The target is immunity protein 50 from *Selenomonas ruminantium*, possibly a single domain of it; immunity proteins protect bacteria from toxins. The binder is an 85-residue helical minibinder. Every structure and every change in binding described here was predicted by computation, and none was confirmed by measurement.

Target sequence: MKKDIRREYNWYNYCHKNIFIENLYGHDIPALDDVDIEYMDIKLSPNKEMVSSVQFVIRLRALPDNMPAKWRISNVNCLKIKLDVIEVDCVNIKSAATGRSAIDVYTDENNIVLRVSGAITGIIKCPLEYKQTLEDGTQLVDDKCFAITEIKGIHED

Starting design: SSEFIEKVLEELREKARELAKKFPQFDDIAEDVDDLADMYEVYSDVGATKEDAKSQIRFIRRKVRPDSEAGKEMRKLLEKYINKL

The site on the target has three neighbouring parts. One is a greasy patch around Phe20, Leu24 and Trp71, with Asn23 and Pro68 beside it. The second is a set of strands carrying charged residues, among them Lys43, Lys82, Asp84 and Glu150. The third is the loop from Asn47 to Val51, centred on Glu49. In the starting model, helix 2 of the binder covered the greasy patch with Met39, Tyr40, Tyr43 and Val46, and paired its Asp28 and Asp35 with target Lys43 and Lys82. Helix 3 placed Phe59 against target His16, Asp84, Ile86 and Ala147, and Lys63 beside Asp84. The loop after helix 3 met Glu49 through Arg65 and Ser68.

If Asp35→Glu/Gln56→Met/Phe59→Leu/Arg65→Glu was engineered into this binder, the target was predicted to find it a looser partner, so the starting design stayed the best design so far. Glu35 kept the salt bridge to target Lys82, and Met56 made only slight contact with the target. On helix 3, Leu59 touched His16 alone, where Phe59 had also reached Asp84, Ile86 and the strand from Cys145 to Ala147. In the loop, Arg65 had lain along Glu49, Met50 and Val51, while Glu65 kept only Met50. A likely contributor is the negative charge brought close to target Glu49, though the four substitutions were not separated.

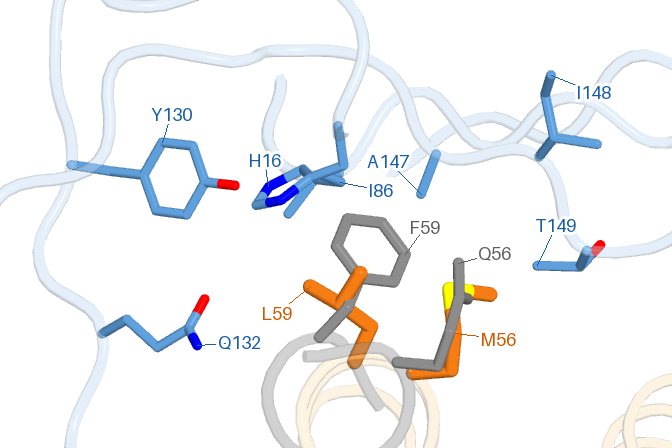
Close-up of Phe59→Leu and Gln56→Met, with old side chains in gray, new ones in orange and target residues, including His16, Ile86 and Ala147, in blue. Only one of the repeated predictions is pictured each time, with dashes for its possible hydrogen bonds; a bond that most other predictions lack is treated as absent in the text.

If we introduced Ile29→Trp/Phe59→Tyr/Arg62→Asn/Lys63→Arg, what we expected to see from the prediction was steady binding, and the best design so far was kept. Trp29, on helix 2, still sat on target Met50. Tyr59 held most of the contacts of Phe59 and added a hydrogen bond to Asp84. Asn62 gave up Ile86 and the backbone of Lys144 but hydrogen-bonded to Tyr130 and Asp142. Arg63 kept the salt bridge to Asp84, though it also came near the like-charged Lys43. Gains and losses may simply have offset each other.

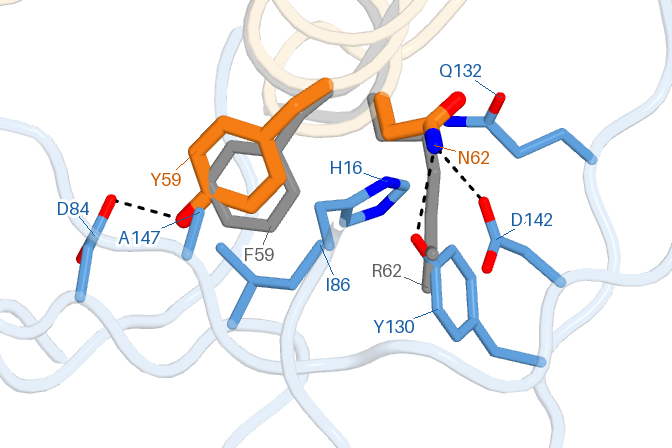
Close-up of Phe59→Tyr and Arg62→Asn, with target His16, Asp84, Tyr130, Gln132 and Asp142 among the residues drawn.

Binding after Val46→Phe/Arg62→Gln was predicted to be stronger than that of the starting design, and both substitutions were carried forward in a new best design so far. Residue 46 is on helix 2, over the greasy patch. Val46 had touched target Ile19, Phe20 and Asn23; Phe46 covered Phe20, Asn23, Leu24 and Pro68, and its backbone hydrogen-bonded to Asn23. On helix 3, Gln62 kept Ile86 but lost Gln132 and the hydrogen bond to the backbone of Lys144. The larger nonpolar surface of Phe46 is the likelier source of the gain, but the pair was never split.

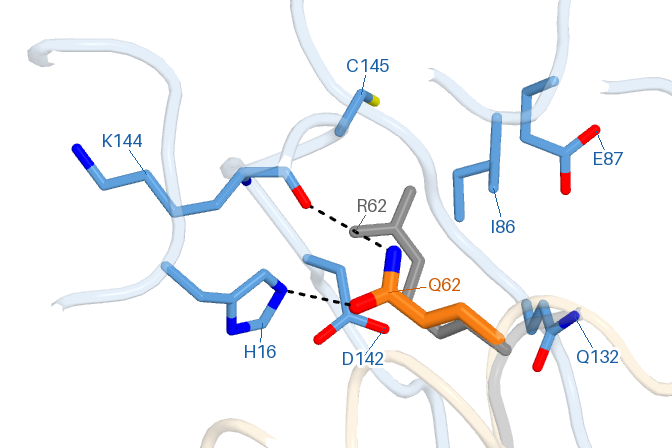
Close-up of Arg62→Gln, with target Ile86, Gln132 and Lys144 among the residues drawn.

With Phe59→Leu/Val64→Asp engineered into this binder, the target was predicted to find it a far looser partner, and the best design so far did not change. Leu59 again kept only His16, losing Asp84, Ile86, Phe146 and Ala147. Val64, in the loop after helix 3, had made slight contact with Glu49 and Met50; Asp64 moved away from them to a weak contact with Lys43. Nearby, Gln25 and Phe26 of the binder also lost Glu49. The shorter side chain at 59 probably left part of the strand surface uncovered, but Asp64 may share the blame.

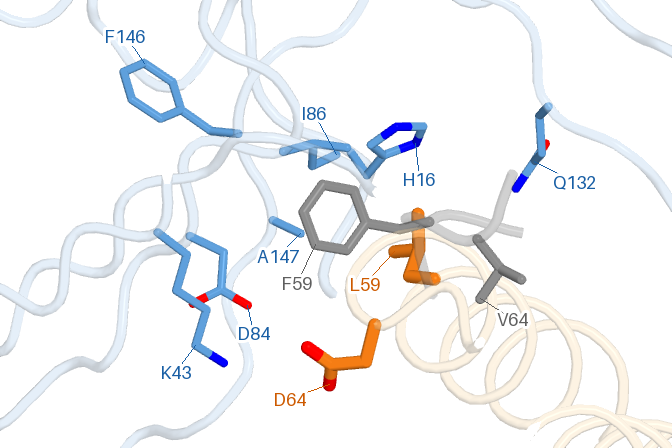
Close-up of Phe59→Leu and Val64→Asp, with target His16, Lys43, Asp84, Ile86 and Phe146 among the residues drawn.

If we introduced Phe26→Met/Ser68→Met, what the prediction led us to expect was steady binding, and neither substitution was kept. Both positions are in loops facing target Glu49. Met26 held on to Met50 but not Glu49. Met68 lost the hydrogen bond that Ser68 had made to Glu49, yet lay against both Lys48 and Glu49. The added nonpolar contact may have made up for the lost polar one.

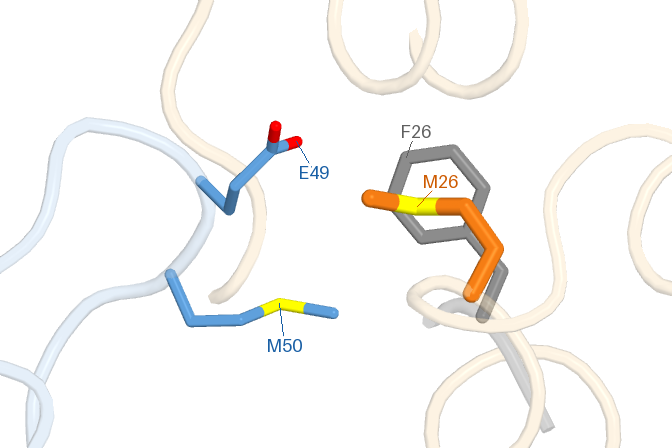
Close-up of Phe26→Met beside target Glu49 and Met50.

Binding after Asp35→Val/Lys72→Arg was predicted to be about the same, so the best design so far remained. Asp35, on helix 2, had paired with target Lys82 while sitting near the like-charged Glu150. Val35 lost that pairing and rested against Glu150 instead. Residue 72, on helix 4, had no steady contact with the target as Lys or as Arg. Removing an attraction and a repulsion together may have come out nearly even.

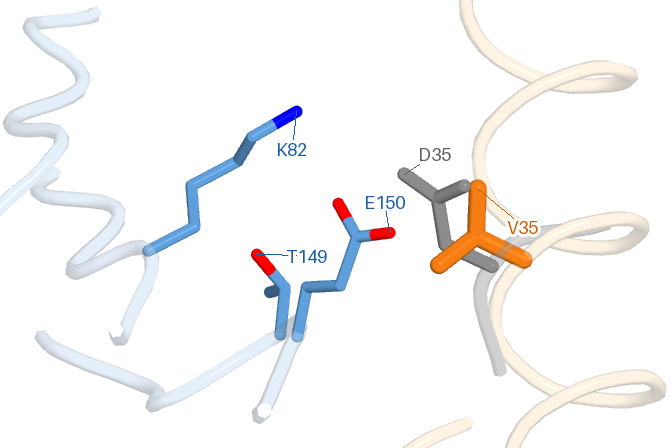
Close-up of Asp35→Val, with target Lys82, Thr149 and Glu150.

If Asp35→Met/Tyr40→Lys/Phe46→Tyr/Val64→Ile was engineered into this binder, the target was predicted to find it a much looser partner, and none of the four was carried forward. Met35 had only faint contact with Lys82 and Glu150, and Ile64 touched the target just as lightly. Lys40 lost Phe20 altogether. Tyr46 stayed on Phe20 and Pro68 but gave up Asn23, including the backbone hydrogen bond, and Leu24. Met39 and Tyr43 of the binder also came away from Phe20. A charged side chain at position 40 is a poor match for a greasy patch, which probably contributed to the loss.

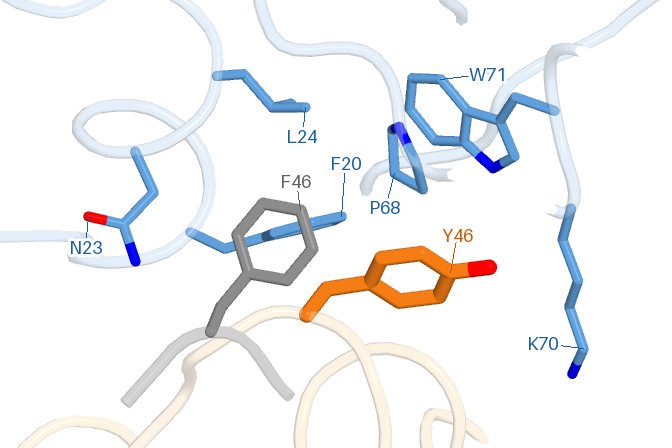
Close-up of Phe46→Tyr, with target Phe20, Asn23, Leu24 and Pro68 among the residues drawn.

If we introduced Gln56→Ile/Pro66→Leu, what we could expect from the prediction was steady binding, and the best design so far stood. Gln56, on helix 3, had hydrogen-bonded to the backbone of target Lys17; Ile56 replaced this with light contacts to His16, Lys17, Ala147 and Ile148. Pro66, in the loop, had no steady contact, whereas Leu66 reached Glu135. The contacts suggest modest exchanges at the rim of the site.

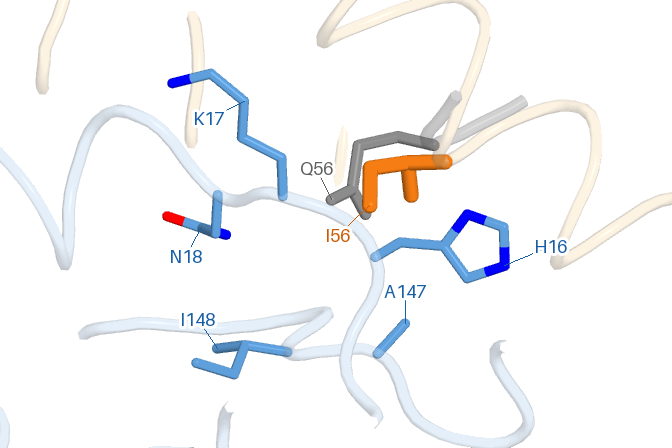
Close-up of Gln56→Ile, with target His16, Lys17, Asn18, Ala147 and Ile148.

Binding after Met39→Asn/Ala48→Ile/Lys63→Thr/Arg65→Tyr was predicted to be far weaker, and the best design so far was retained. Asn39 kept Phe20 but lost Thr149 and Ile151, while Ile48 stayed on Phe20 much as Ala48 had. Thr63 lost the salt bridge to Asp84 and the contact with Ile86. Tyr65 actually touched more of the loop than Arg65, from Lys48 to Val51, so contact there was not what was missing. The loss of the positive charge facing Asp84 is a plausible part of the cause.

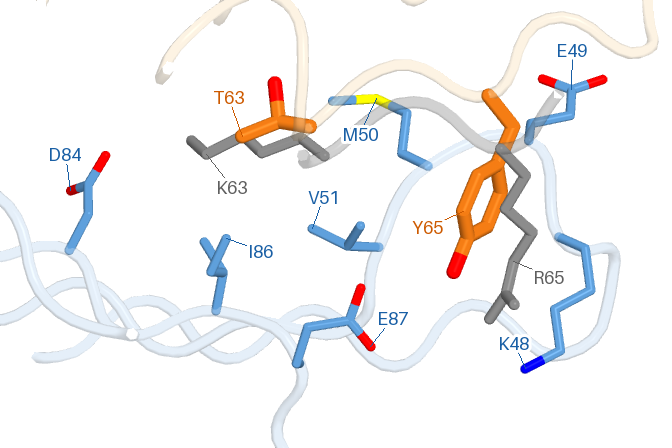
Close-up of Arg65→Tyr and Lys63→Thr, with target Lys48, Glu49, Val51, Asp84 and Ile86 among the residues drawn.

With Met39→Phe/Asp52→Pro/Lys63→Arg/Arg65→Ala engineered into this binder, the target was predicted to find it a far looser partner, and nothing was carried forward. Phe39 kept Phe20 and Ile151 but lost Thr149. Pro52, on helix 3, could no longer make the hydrogen bond from Asp52 to the backbone of Ile19. Arg63 kept its salt bridge to Asp84. Ala65 kept the backbone pairing with Glu49 but lost Val51. The loss of positive charge beside Glu49 may have hurt; the contacts do not show which substitution mattered most.

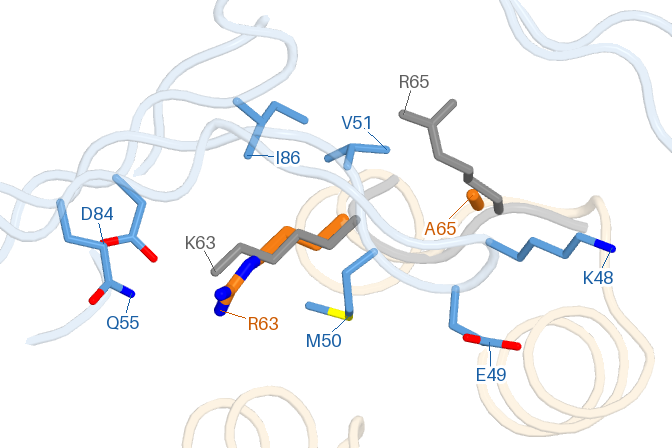
Close-up of Lys63→Arg and Arg65→Ala, with target Glu49, Met50, Val51, Asp84 and Ile86 among the residues drawn.

If we introduced Phe46→Asp/Lys63→Glu/Ser68→Asp/Gly71→Ser, what the prediction showed was far looser binding, and the best design so far was unchanged. No reliable placement of this mutant on the target came out of the modelling, so its new contacts cannot be described. Before the change, Phe46 covered the greasy patch, Lys63 paired with Asp84, Ser68 hydrogen-bonded to Glu49, and Gly71, on helix 4, lay close to Glu49. Negative charges introduced near Asp84 and Glu49 would be expected to repel them.

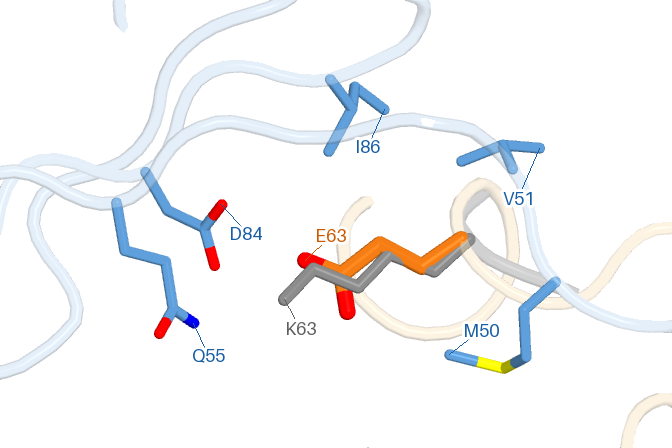
Close-up of Lys63→Glu, with the mutant laid onto the earlier design's pose near target Val51, Asp84 and Ile86.

Binding after Glu31→Pro/Asp35→Glu/Ser55→Thr/Phe59→Glu was predicted to be about the same, and the best design so far was kept. Pro31 lost a faint contact with Lys82, while Glu35 kept its salt bridge to that residue. Thr55 still touched His16 but without the hydrogen bonds of Ser55. Glu59 lost Asp84 and Phe146, yet it kept Ile86 and Ala147 and hydrogen-bonded to His16. That new polar contact may have offset some of the loss, although the contacts do not fully explain why a charge was tolerated here.

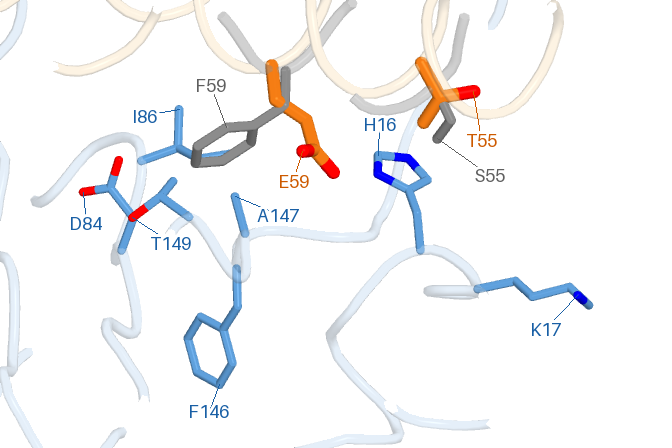
Close-up of Phe59→Glu and Ser55→Thr, with target His16, Asp84, Ile86 and Ala147 among the residues drawn.

If Met39→His/Tyr40→Met/Phe46→Tyr/Ser55→Tyr was engineered into this binder, the target was predicted to find it a looser partner, and the best design so far held. His39 exchanged Phe20 and Ile151 for hydrogen bonds to Glu150 and the backbone of Thr149. Met40 lost Phe20. Tyr46 again lost Asn23 and Leu24, though it kept Phe20 and Pro68 and reached Lys70. Tyr55 left His16 for Lys17. The thinner nonpolar cover over Phe20 probably weakened the fit.

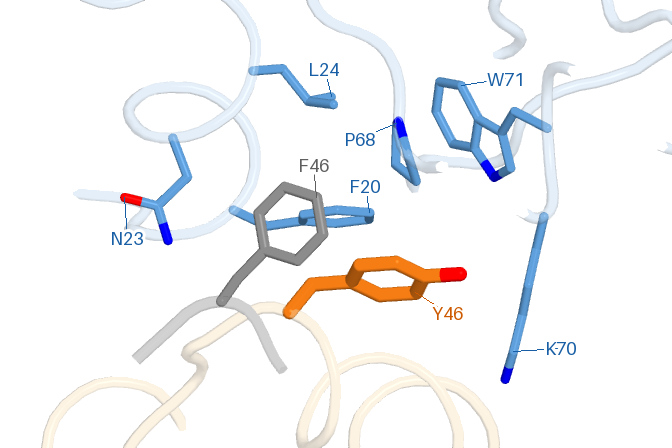
Close-up of Phe46→Tyr, with target Phe20, Asn23, Leu24, Pro68 and Lys70 among the residues drawn.

If we introduced Val42→Thr/Arg65→Lys/Ser68→Thr/Glu79→Asp, what we expected from the prediction was tighter binding, and all four substitutions were carried forward in a new best design so far. Lys65 kept its backbone pairing with Glu49, hydrogen-bonded to the backbone of Asn47, and added contacts with Lys48 and Met50. Thr68 kept the hydrogen bond to Glu49 and also touched Lys48. Asp79, on helix 4, now met Glu135, while residue 42 had no steady contact before or after. The fuller grip on the Glu49 loop may account for the gain, but no single substitution can be credited.

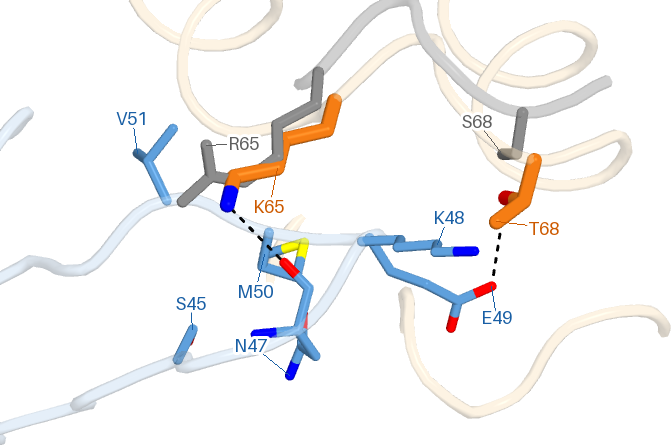
Close-up of Arg65→Lys and Ser68→Thr, with target Asn47, Lys48, Glu49, Met50 and Val51 among the residues drawn.

Binding after Ile29→Val/Lys65→Arg was predicted to be about the same, so the best design so far stayed in place. Val29 still rested on Met50. Arg65 lost Lys48 but hydrogen-bonded to Ser45 and to the backbones of Asn47 and Met50, keeping its pairing with Glu49. Both side chains at 65 are positively charged, which may be why the exchange cost little.

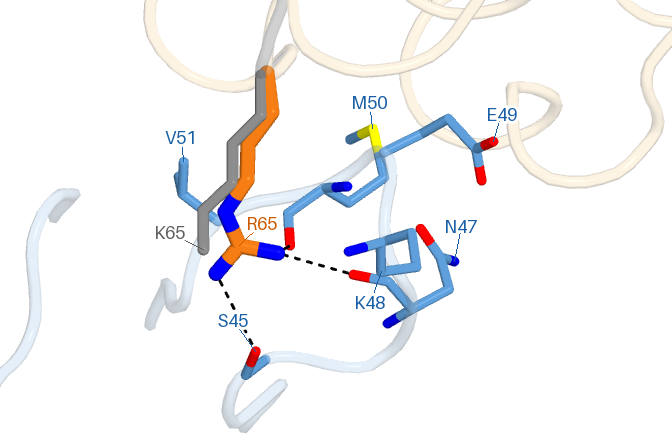
Close-up of Lys65→Arg, with target Ser45, Asn47, Lys48, Glu49 and Met50 among the residues drawn.

The best design overall was therefore the mutant that added Val42→Thr/Arg65→Lys/Ser68→Thr/Glu79→Asp to the earlier Val46→Phe/Arg62→Gln. It was predicted to bind more strongly than the starting design.

Final design: SSEFIEKVLEELREKARELAKKFPQFDDIAEDVDDLADMYETYSDFGATKEDAKSQIRFIRQKVKPDTEAGKEMRKLLDKYINKL

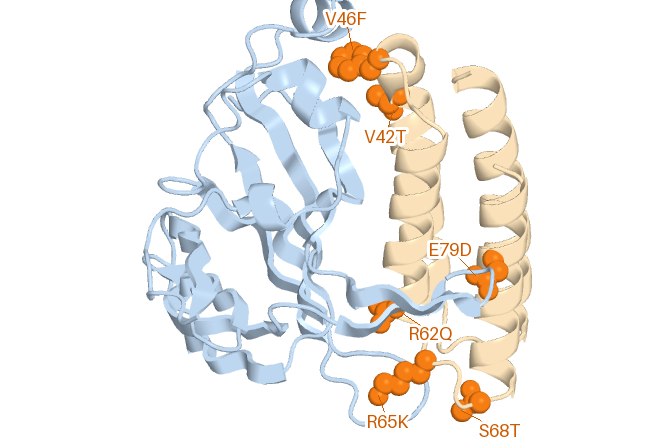
The whole final complex, with the target in pale blue, the binder in pale orange and the side chains that differ from the start as orange spheres.

Taken together, the predictions favored a binder that meets each part of the site with a matching side chain. Over the greasy patch, position 46 did best as Phe; Tyr and Asp appeared there only in mutants that lost, always with other substitutions. Met39 and Tyr40 are best left as they are, since every mutant that changed either was predicted to be weaker, though never by that change alone. Tyr43 touched Phe20 and Trp71 throughout the final model but was never varied.

Facing Asp84, position 63 favored a positive charge: Lys served well and Arg was tolerated in one mutant, while Thr and Glu appeared only in large losses. Beside Glu49, position 65 favored Lys or Arg, and the mutants with Glu, Tyr or Ala there all lost. Position 68 suited a small side chain able to hydrogen-bond to Glu49, such as Ser or Thr; Met was tolerated, and Asp came only with a large loss.

Position 59 needs reach across His16, Ile86 and Ala147 more than it needs an aromatic ring. Phe, Tyr and even Glu held that ground, whereas Leu fell short in both mutants that carried it. The salt bridge from position 35 to Lys82 looked dispensable, since Val there left predicted binding steady. The main things to avoid are negative charge next to Asp84 or Glu49, and polar or charged replacements over Phe20.